Biochemist: The target is a DUF2505 domain-containing protein from Mycobacteriales, possibly just one domain of it: MAREFEVEVSSSATPEQILAAFGRAEYWHDRFAEFDNHTVLDDLTVDGGRTEVVTVQDLGHDALPSLLTKVYRRGLTIRTTETWVTVEKDVVRGELVVEVTGAPGSGGGTAEIAPDGDGSRMTFSGVVAVPVPLLGGKIESHVAQEFTLHIPVIQEFTTEWVRTHD

The starting minibinder is: SKEYKEEKLKELEEELKELIKEIIEIMGDDDALEIILEAVAAYNAFMAAMGYGNDSEEEMIARIIKFLEEVIEDLKN

Computed backbone of the complex, before any changes:
Amino acid sequence: MAREFEVEVSSSATPEQILAAFGRAEYWHDRFAEFDNHTVLDDLTVDGGRTEVVTVQDLGHDALPSLLTKVYRRGLTIRTTETWVTVEKDVVRGELVVEVTGAPGSGGGTAEIAPDGDGSRMTFSGVVAVPVPLLGGKIESHVAQEFTLHIPVIQEFTTEWVRTHD
Amino acid sequence: SKEYKEEKLKELEEELKELIKEIIEIMGDDDALEIILEAVAAYNAFMAAMGYGNDSEEEMIARIIKFLEEVIEDLKN
Repeated sequence: MAREFEVEVSSSATPEQILAAFGRAEYWHDRFAEFDNHTVLDDLTVDGGRTEVVTVQDLGHDALPSLLTKVYRRGLTIRTTETWVTVEKDVVRGELVVEVTGAPGSGGGTAEIAPDGDGSRMTFSGVVAVPVPLLGGKIESHVAQEFTLHIPVIQEFTTEWVRTHD
Repeated sequence: SKEYKEEKLKELEEELKELIKEIIEIMGDDDALEIILEAVAAYNAFMAAMGYGNDSEEEMIARIIKFLEEVIEDLKN
């Protein structure tokens, strides 16, 4: 079964400023350094008002305690595909797909970043699926809850990044 | 100290093993171990995606223990 979640977060950065940041490789490298040093930028394509990003997080066996890697020998990789586009005068929309290799799991979501005062408001609607018997629902609940806490932290990073690279 | 951290890690590893054994007994399925390992792997993959990939092994095991304790509670209820 899949678990849905929603989160809303405000930013002093405008939708246009946020989209522009997503179009810069420097932003992604700074973000990877801040949150996760196993992630690489596999593709970044900017065409008009559209930005396509592919990131790959190669965890190998480091995502499991060493005592478990003796019996669970699959390496873990996470591929995230994001498409961000201006969809009206000042609104940015994102579509995200998360694919896991080496373990059962997938996710995704949509985001809308709209003007709000001098900045923006983002609404993110996501889904997490972990098709594991008996245990999958608990995982989905934990992960969905953590995403609702983590997405605002990412947006704060982006807001500060925009401010210091303006 | 290094000695204190090594003893703490061993304690956490033993606790993790005991929780896995308990869940296997509750499930009673020949595939129980594989199911638990896939669950832990999926959980850790998503946690790593959210920035927990730099956790020490001690921190990672502690997080898994908390998760498995909740699983056991759900399975008993």

Where do they meet?

Structural biologist: The binder's second helix lies along a largely hydrophobic surface that includes the target's Leu64, Leu76, Val130 and Val143. Its first and third helices reach the target's Pro65 to Leu68 stretch, the Leu134 loop, and the helix bearing Lys138 and His142. All structures and binding outcomes here are computational estimates, and none has been measured.

Biochemist: Take the mutant with leucine in place of both Phe46 and Tyr52.

Structural biologist: Computed binding is essentially unchanged, so the starting design remains the incumbent. Leu46 keeps the target's Val143 but no longer reaches Val128, Val130 or Phe147. Leu52 trades a hydrogen bond to the target's Glu146 for packing against His150.

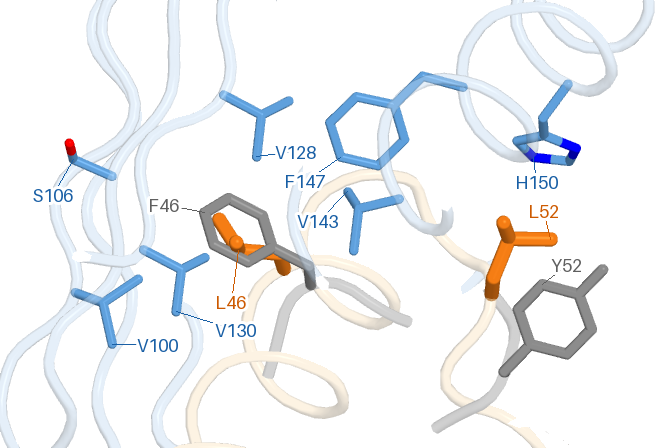
Leucines at 46 and 52 near the target's Val143 and His150, with old side chains gray, new ones orange and target residues blue. These views use one predicted model apiece and draw its polar contacts as dashes; only those that persist from model to model count as bonds in the text.

Biochemist: And leucine in place of both Ala42 and Ile61?

Structural biologist: That is predicted to bind worse. Leu61 still meets the target's Pro65, while Leu42 presses against Ala103 and Pro104, which alanine only grazed. The binder's Ala41 and Phe46 lose contacts, so the added bulk may unseat the helix.

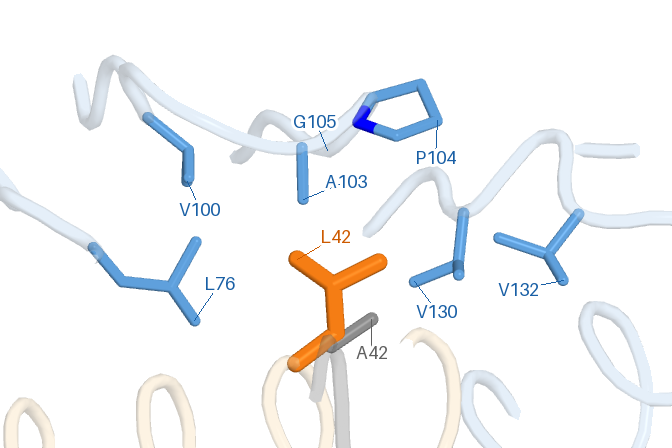
Leucine in place of Ala42, by the target's Ala103 and Pro104.

Biochemist: What about alanine in place of Glu13 and arginine in place of Ala48?

Structural biologist: Computed binding goes down. Arg48 gains a salt bridge to the target's Asp36, but Ala13 nearly lets go of Leu67, and packing on Leu76 and Leu134 disappears elsewhere. The new charge pair apparently cannot compensate.

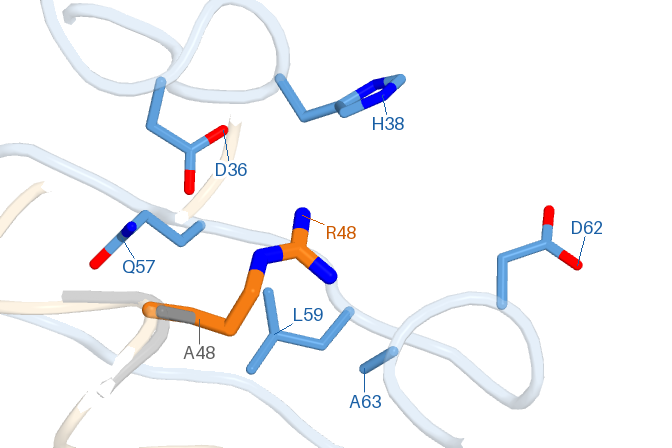
Arginine in place of Ala48, with the target's Asp36, Gln57 and Leu59.

Biochemist: Valine in place of Ala39, glutamine in place of Ala49 and histidine in place of Glu70?

Structural biologist: This mutant scores below the incumbent. Val39 adds hydrophobic contact with the target's Val132 and Ile139, and Gln49 hydrogen-bonds to Thr80. However, His70 lacks glutamate's hydrogen bond to the target's His142, one possible cause.

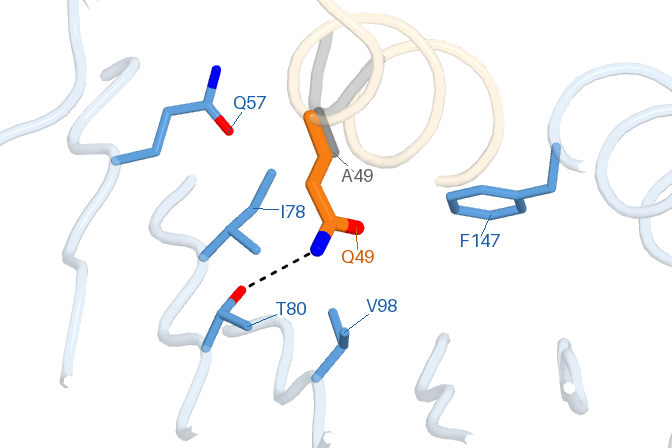
Glutamine in place of Ala49, near the target's Ile78 and Thr80.

Biochemist: How about proline in place of Ala48 and lysine in place of Tyr52?

Structural biologist: A predicted loss. Lys52 turns the hydrogen bond with the target's Glu146 into a salt bridge, but Pro48 drops the backbone hydrogen bond to Gln57. Proline may also distort the helix.

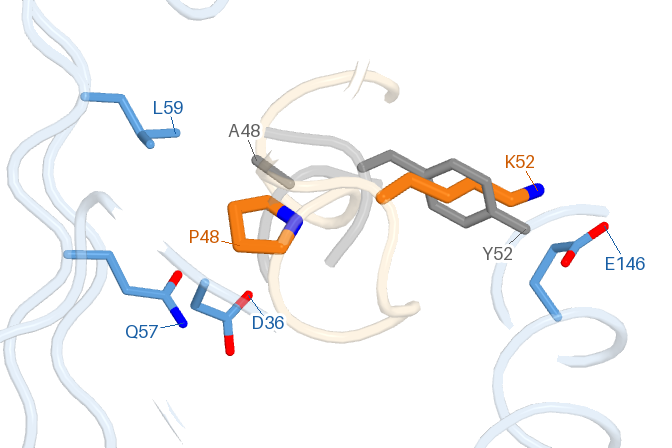
Proline at 48 and lysine at 52, with the target's Gln57, Leu59 and Glu146.

Biochemist: Glutamine in place of Phe46, with arginine in place of Met50?

Structural biologist: The pair is predicted to be damaging. Gln46 loses the target's Val130 and Phe147, and Arg50 gives up packing on Glu146 and His150. Leucine also shed contacts at 46 without a penalty, so polarity in this greasy patch may be the problem.

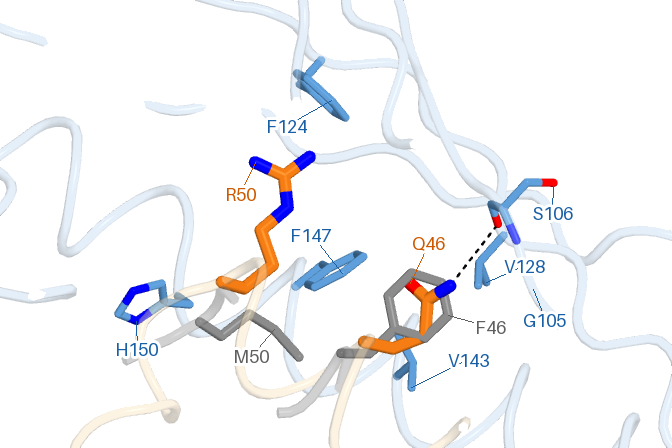
Glutamine at 46 and arginine at 50, by the target's Val128, Val143 and Phe147.

Biochemist: Valine in place of Ile20 and glutamate in place of Ala42?

Structural biologist: Computed binding falls sharply. Val20 loses only a marginal contact with the target's Leu68. Glu42 hydrogen-bonds to the backbone of the target's Gly105, but lodges against nonpolar Ala103, Pro104 and Val130, where a charge is probably costly.

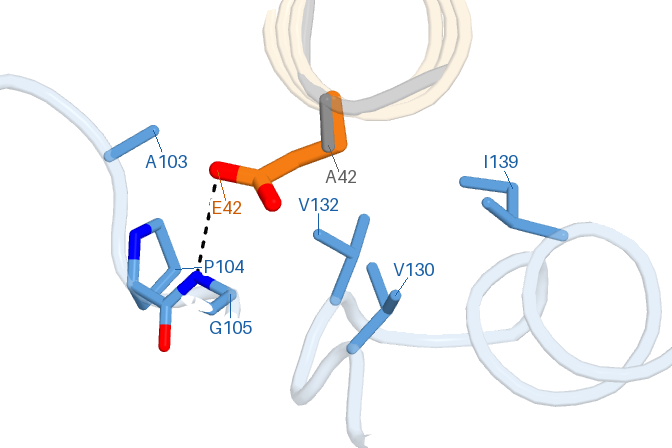
Glutamate in place of Ala42, among the target's Ala103, Pro104, Gly105 and Val130.

Biochemist: Consider phenylalanine in place of both Leu16 and Ile61, plus histidine in place of Phe46.

Structural biologist: It is predicted to bind worse. Both new phenylalanines pick up the target's Leu67, but His46 holds only Gly105 and Val143. That again suggests 46 prefers a nonpolar side chain, though no mutant isolates it.

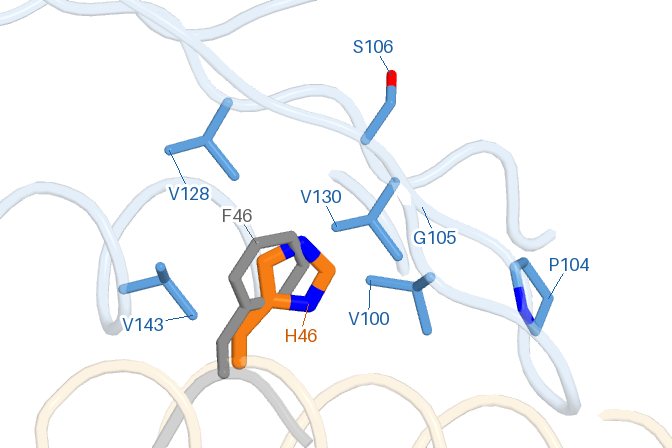
Histidine in place of Phe46, with the target's Gly105, Val130 and Val143.

Biochemist: Tyrosine in place of Ile36 and tryptophan in place of Glu70?

Structural biologist: A large predicted loss. Tyr36 settles against the target's Leu135 and Trp70 against Lys138, but the hydrogen bond to His142 goes. The binder's Phe67 also leaves the target's Lys138, perhaps crowded out.

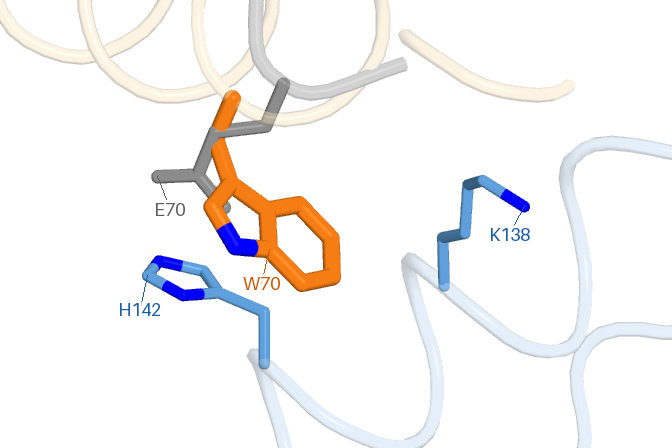
Tryptophan in place of Glu70, beside the target's Lys138 and His142.

Biochemist: Leucine in place of Met27 and methionine in place of Ala48?

Structural biologist: The mutant scores below the incumbent. Leu27 only brushes the target's Leu134, which methionine covered. Met48 keeps alanine's contacts with the target's Gln57 and Leu59, so its length buys no new partner.

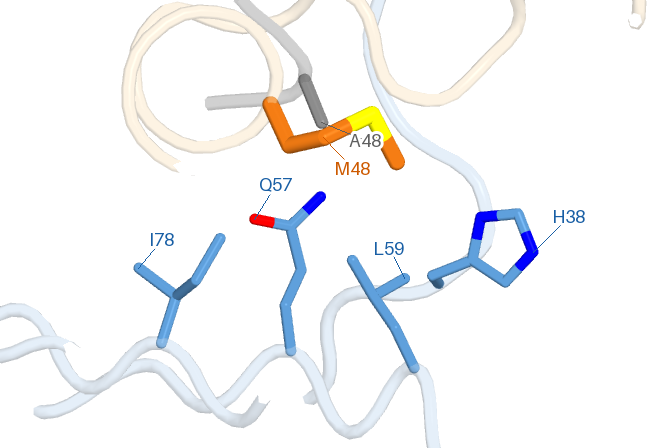
Methionine in place of Ala48, near the target's Gln57 and Leu59.

Biochemist: Tyrosine in place of Leu16, glutamate in place of Ala39 and alanine in place of Ile64?

Structural biologist: Computed binding goes up, and this becomes the incumbent. The binder shifts, with Tyr16 adding the target's Leu67 to Leu68, and Ala64 moving from Pro65 to Leu68. Glu39, where alanine met only Leu135, now lines the target's loop from Val132 to Leu135 and hydrogen-bonds to the backbone of Leu134 and Leu135. Backbone amides suit a carboxylate, making this a plausible anchor, though the three edits share the credit.

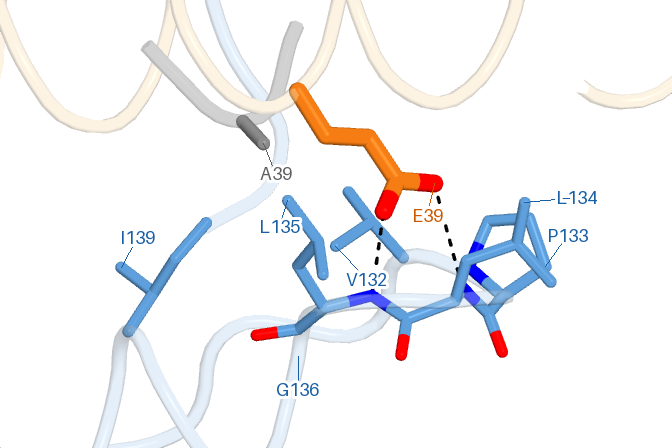
Glutamate in place of Ala39, along the target's Val132 to Leu135 loop.

Biochemist: On that incumbent, lysine in place of Glu70 and phenylalanine in place of Asp74?

Structural biologist: This is predicted to bind much worse. Both acids had formed salt bridges with the target's Lys138, and Glu70 also bonded to His142. Phe74 finds the target's Leu134 and Leu135, but the pose moves and Lys70 hardly touches anything. Losing the charge complementarity probably matters.

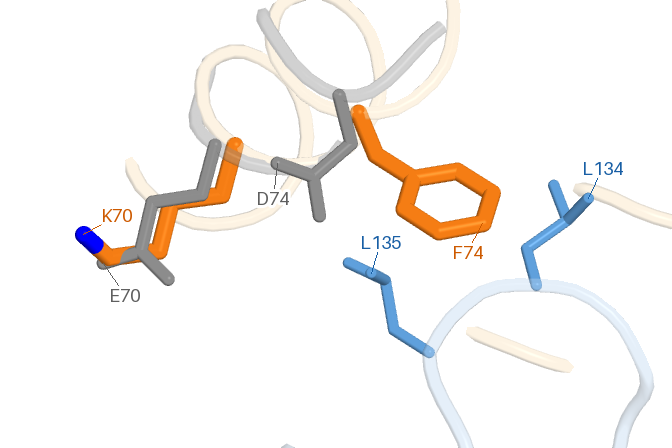
Lysine at 70 and phenylalanine at 74 by the target's Leu134 and Leu135, with the old binder overlaid on the new pose.

Biochemist: Tyrosine in place of Glu13 and leucine in place of Tyr52?

Structural biologist: They are predicted to be tolerated, with no clear gain, so the incumbent stays. Tyr13 rests on the target's Leu67 as glutamate did. Leu52 exchanges hydrogen bonds to the target's Asp36 and His150 for packing on Val153 and Ile154, seemingly an even trade.

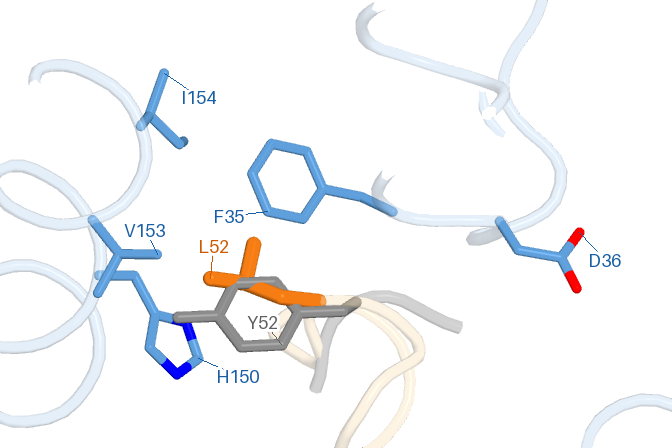
Leucine in place of Tyr52, with the target's Phe35, His150, Val153 and Ile154.

Biochemist: Leucine in place of Val40 and arginine in place of Asn54?

Structural biologist: Computed binding drops. Leu40 and Arg54 turn glancing contacts into packing on the target's Leu135 and Asn37, respectively. Yet the binder's Tyr16 and Asn44 both leave the target's Leu68, which may outweigh that.

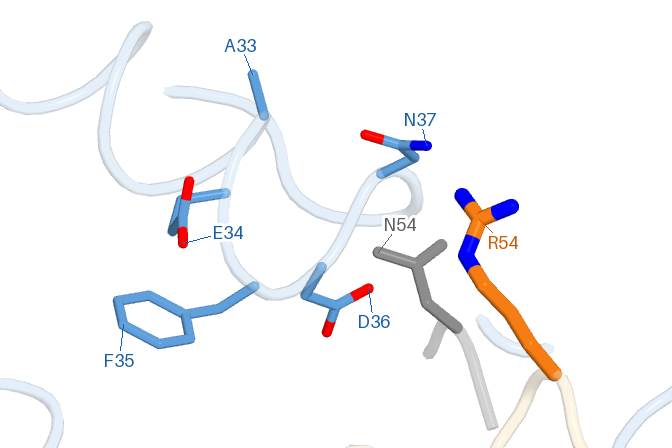
Arginine in place of Asn54, beside the target's Ala33 to Asn37.

Biochemist: Asparagine in place of Glu38, tryptophan in place of Ala49 and arginine in place of Glu70?

Structural biologist: The mutant scores far below the incumbent. Asn38 draws closer to the target's Val71, and Trp49 reaches Ile78, Val98 and Phe147. Arg70 keeps a hydrogen bond to the target's His142 but loses the Lys138 salt bridge. Every mutant lacking Glu70 so far loses ground in the predictions, although each carries other edits.

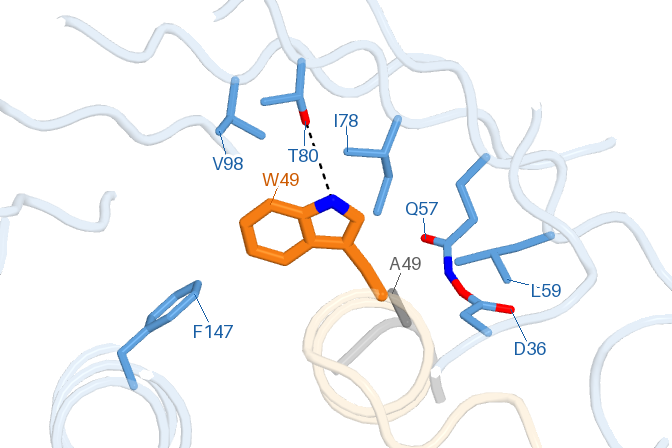
Tryptophan in place of Ala49, among the target's Gln57, Ile78, Val98 and Phe147.

Biochemist: Serine in place of Glu39 and leucine in place of Tyr43?

Structural biologist: Predicted binding goes down steeply, and the pose shifts. Ser39 makes neither backbone hydrogen bond to the target's Leu134 and Leu135, probably being too short. Leu43 loses tyrosine's packing on the target's Ile139 and its hydrogen bond to His142.

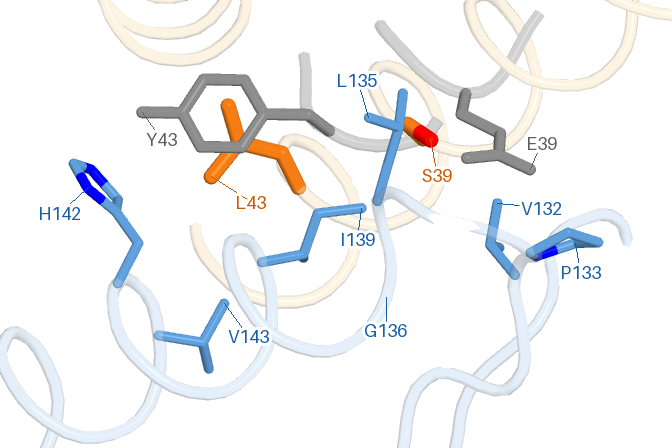
Serine at 39 and leucine at 43, with the target's Leu135, Ile139 and His142.

Biochemist: Valine in place of both Glu39 and Met60, with phenylalanine in place of Asn44?

Structural biologist: These are predicted to be very damaging. The binder shifts, Phe44 moves from the target's Leu68 to Leu64 and Pro65, and Val60 loses Pro65. Val39 still packs against the target's loop, but its side chain cannot hydrogen-bond, which fits an anchoring role for glutamate.

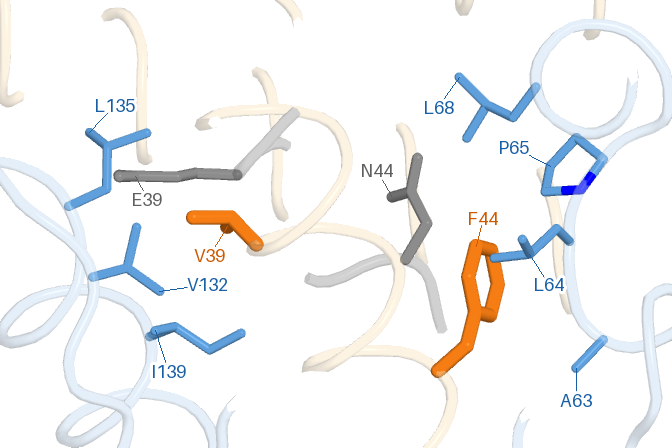
Valine at 39 and phenylalanine at 44, with the target's Leu64, Pro65, Val132 and Leu135.

Biochemist: Methionine in place of Ala45 and aspartate in place of Asn54?

Structural biologist: A predicted gain, giving a new incumbent. Ala45 touched the target's Tyr72, whereas flexible, nonpolar Met45 extends to Thr69 and Leu76. Asp54 sits near the like charge of the target's Asp36, so its contacts explain no benefit. Methionine seems the likelier contributor, but neither edit appears alone.

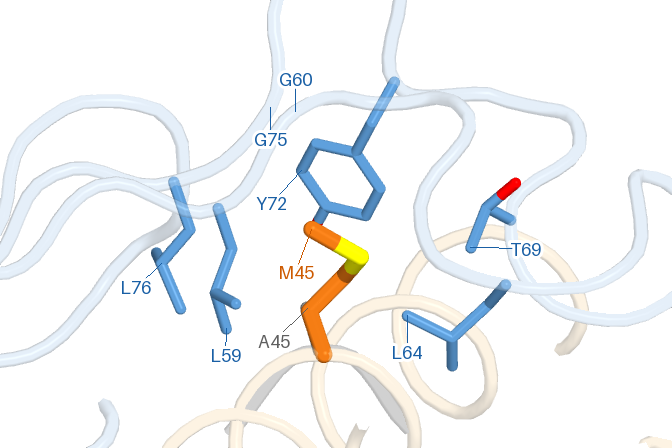
Methionine in place of Ala45, with the target's Thr69, Tyr72 and Leu76.

Biochemist: Which design is best overall?

Structural biologist: That last mutant, carrying Tyr16, Glu39, Met45, Asp54 and Ala64. It has a confidently modelled interface and is predicted to bind far better than the start: SKEYKEEKLKELEEEYKELIKEIIEIMGDDDALEIILEEVAAYNMFMAAMGYGDDSEEEMIARAIKFLEEVIEDLKN

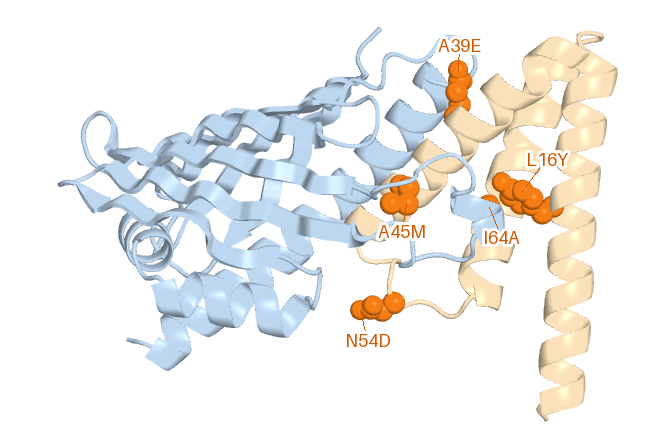
The final complex, with the target pale blue, the binder pale orange and side chains that differ from the start as orange spheres.

Biochemist: So what does this target want from a binder?

Structural biologist: The predictions favor a hydrophobic center with well-placed acids around it, though all the evidence comes from combined edits. Binder positions 45, 46 and 50 suit sizeable nonpolar side chains facing the target's Leu76, Val143 and Phe147. Tyr16 covers the target's Leu67 and Leu68, while Tyr43 and Phe67 cover Ile139 and His142. Glutamate at 39 suits the backbone of the target's Leu134 and Leu135, and acids at 70 and 74 complement its Lys138. Positions 13 and 52 look more permissive.

The predictions argue against enlarging the binder's Ala42, Ala48 or Ala49, putting polar groups at 46, or trading away Glu39 or Glu70, even for extra packing.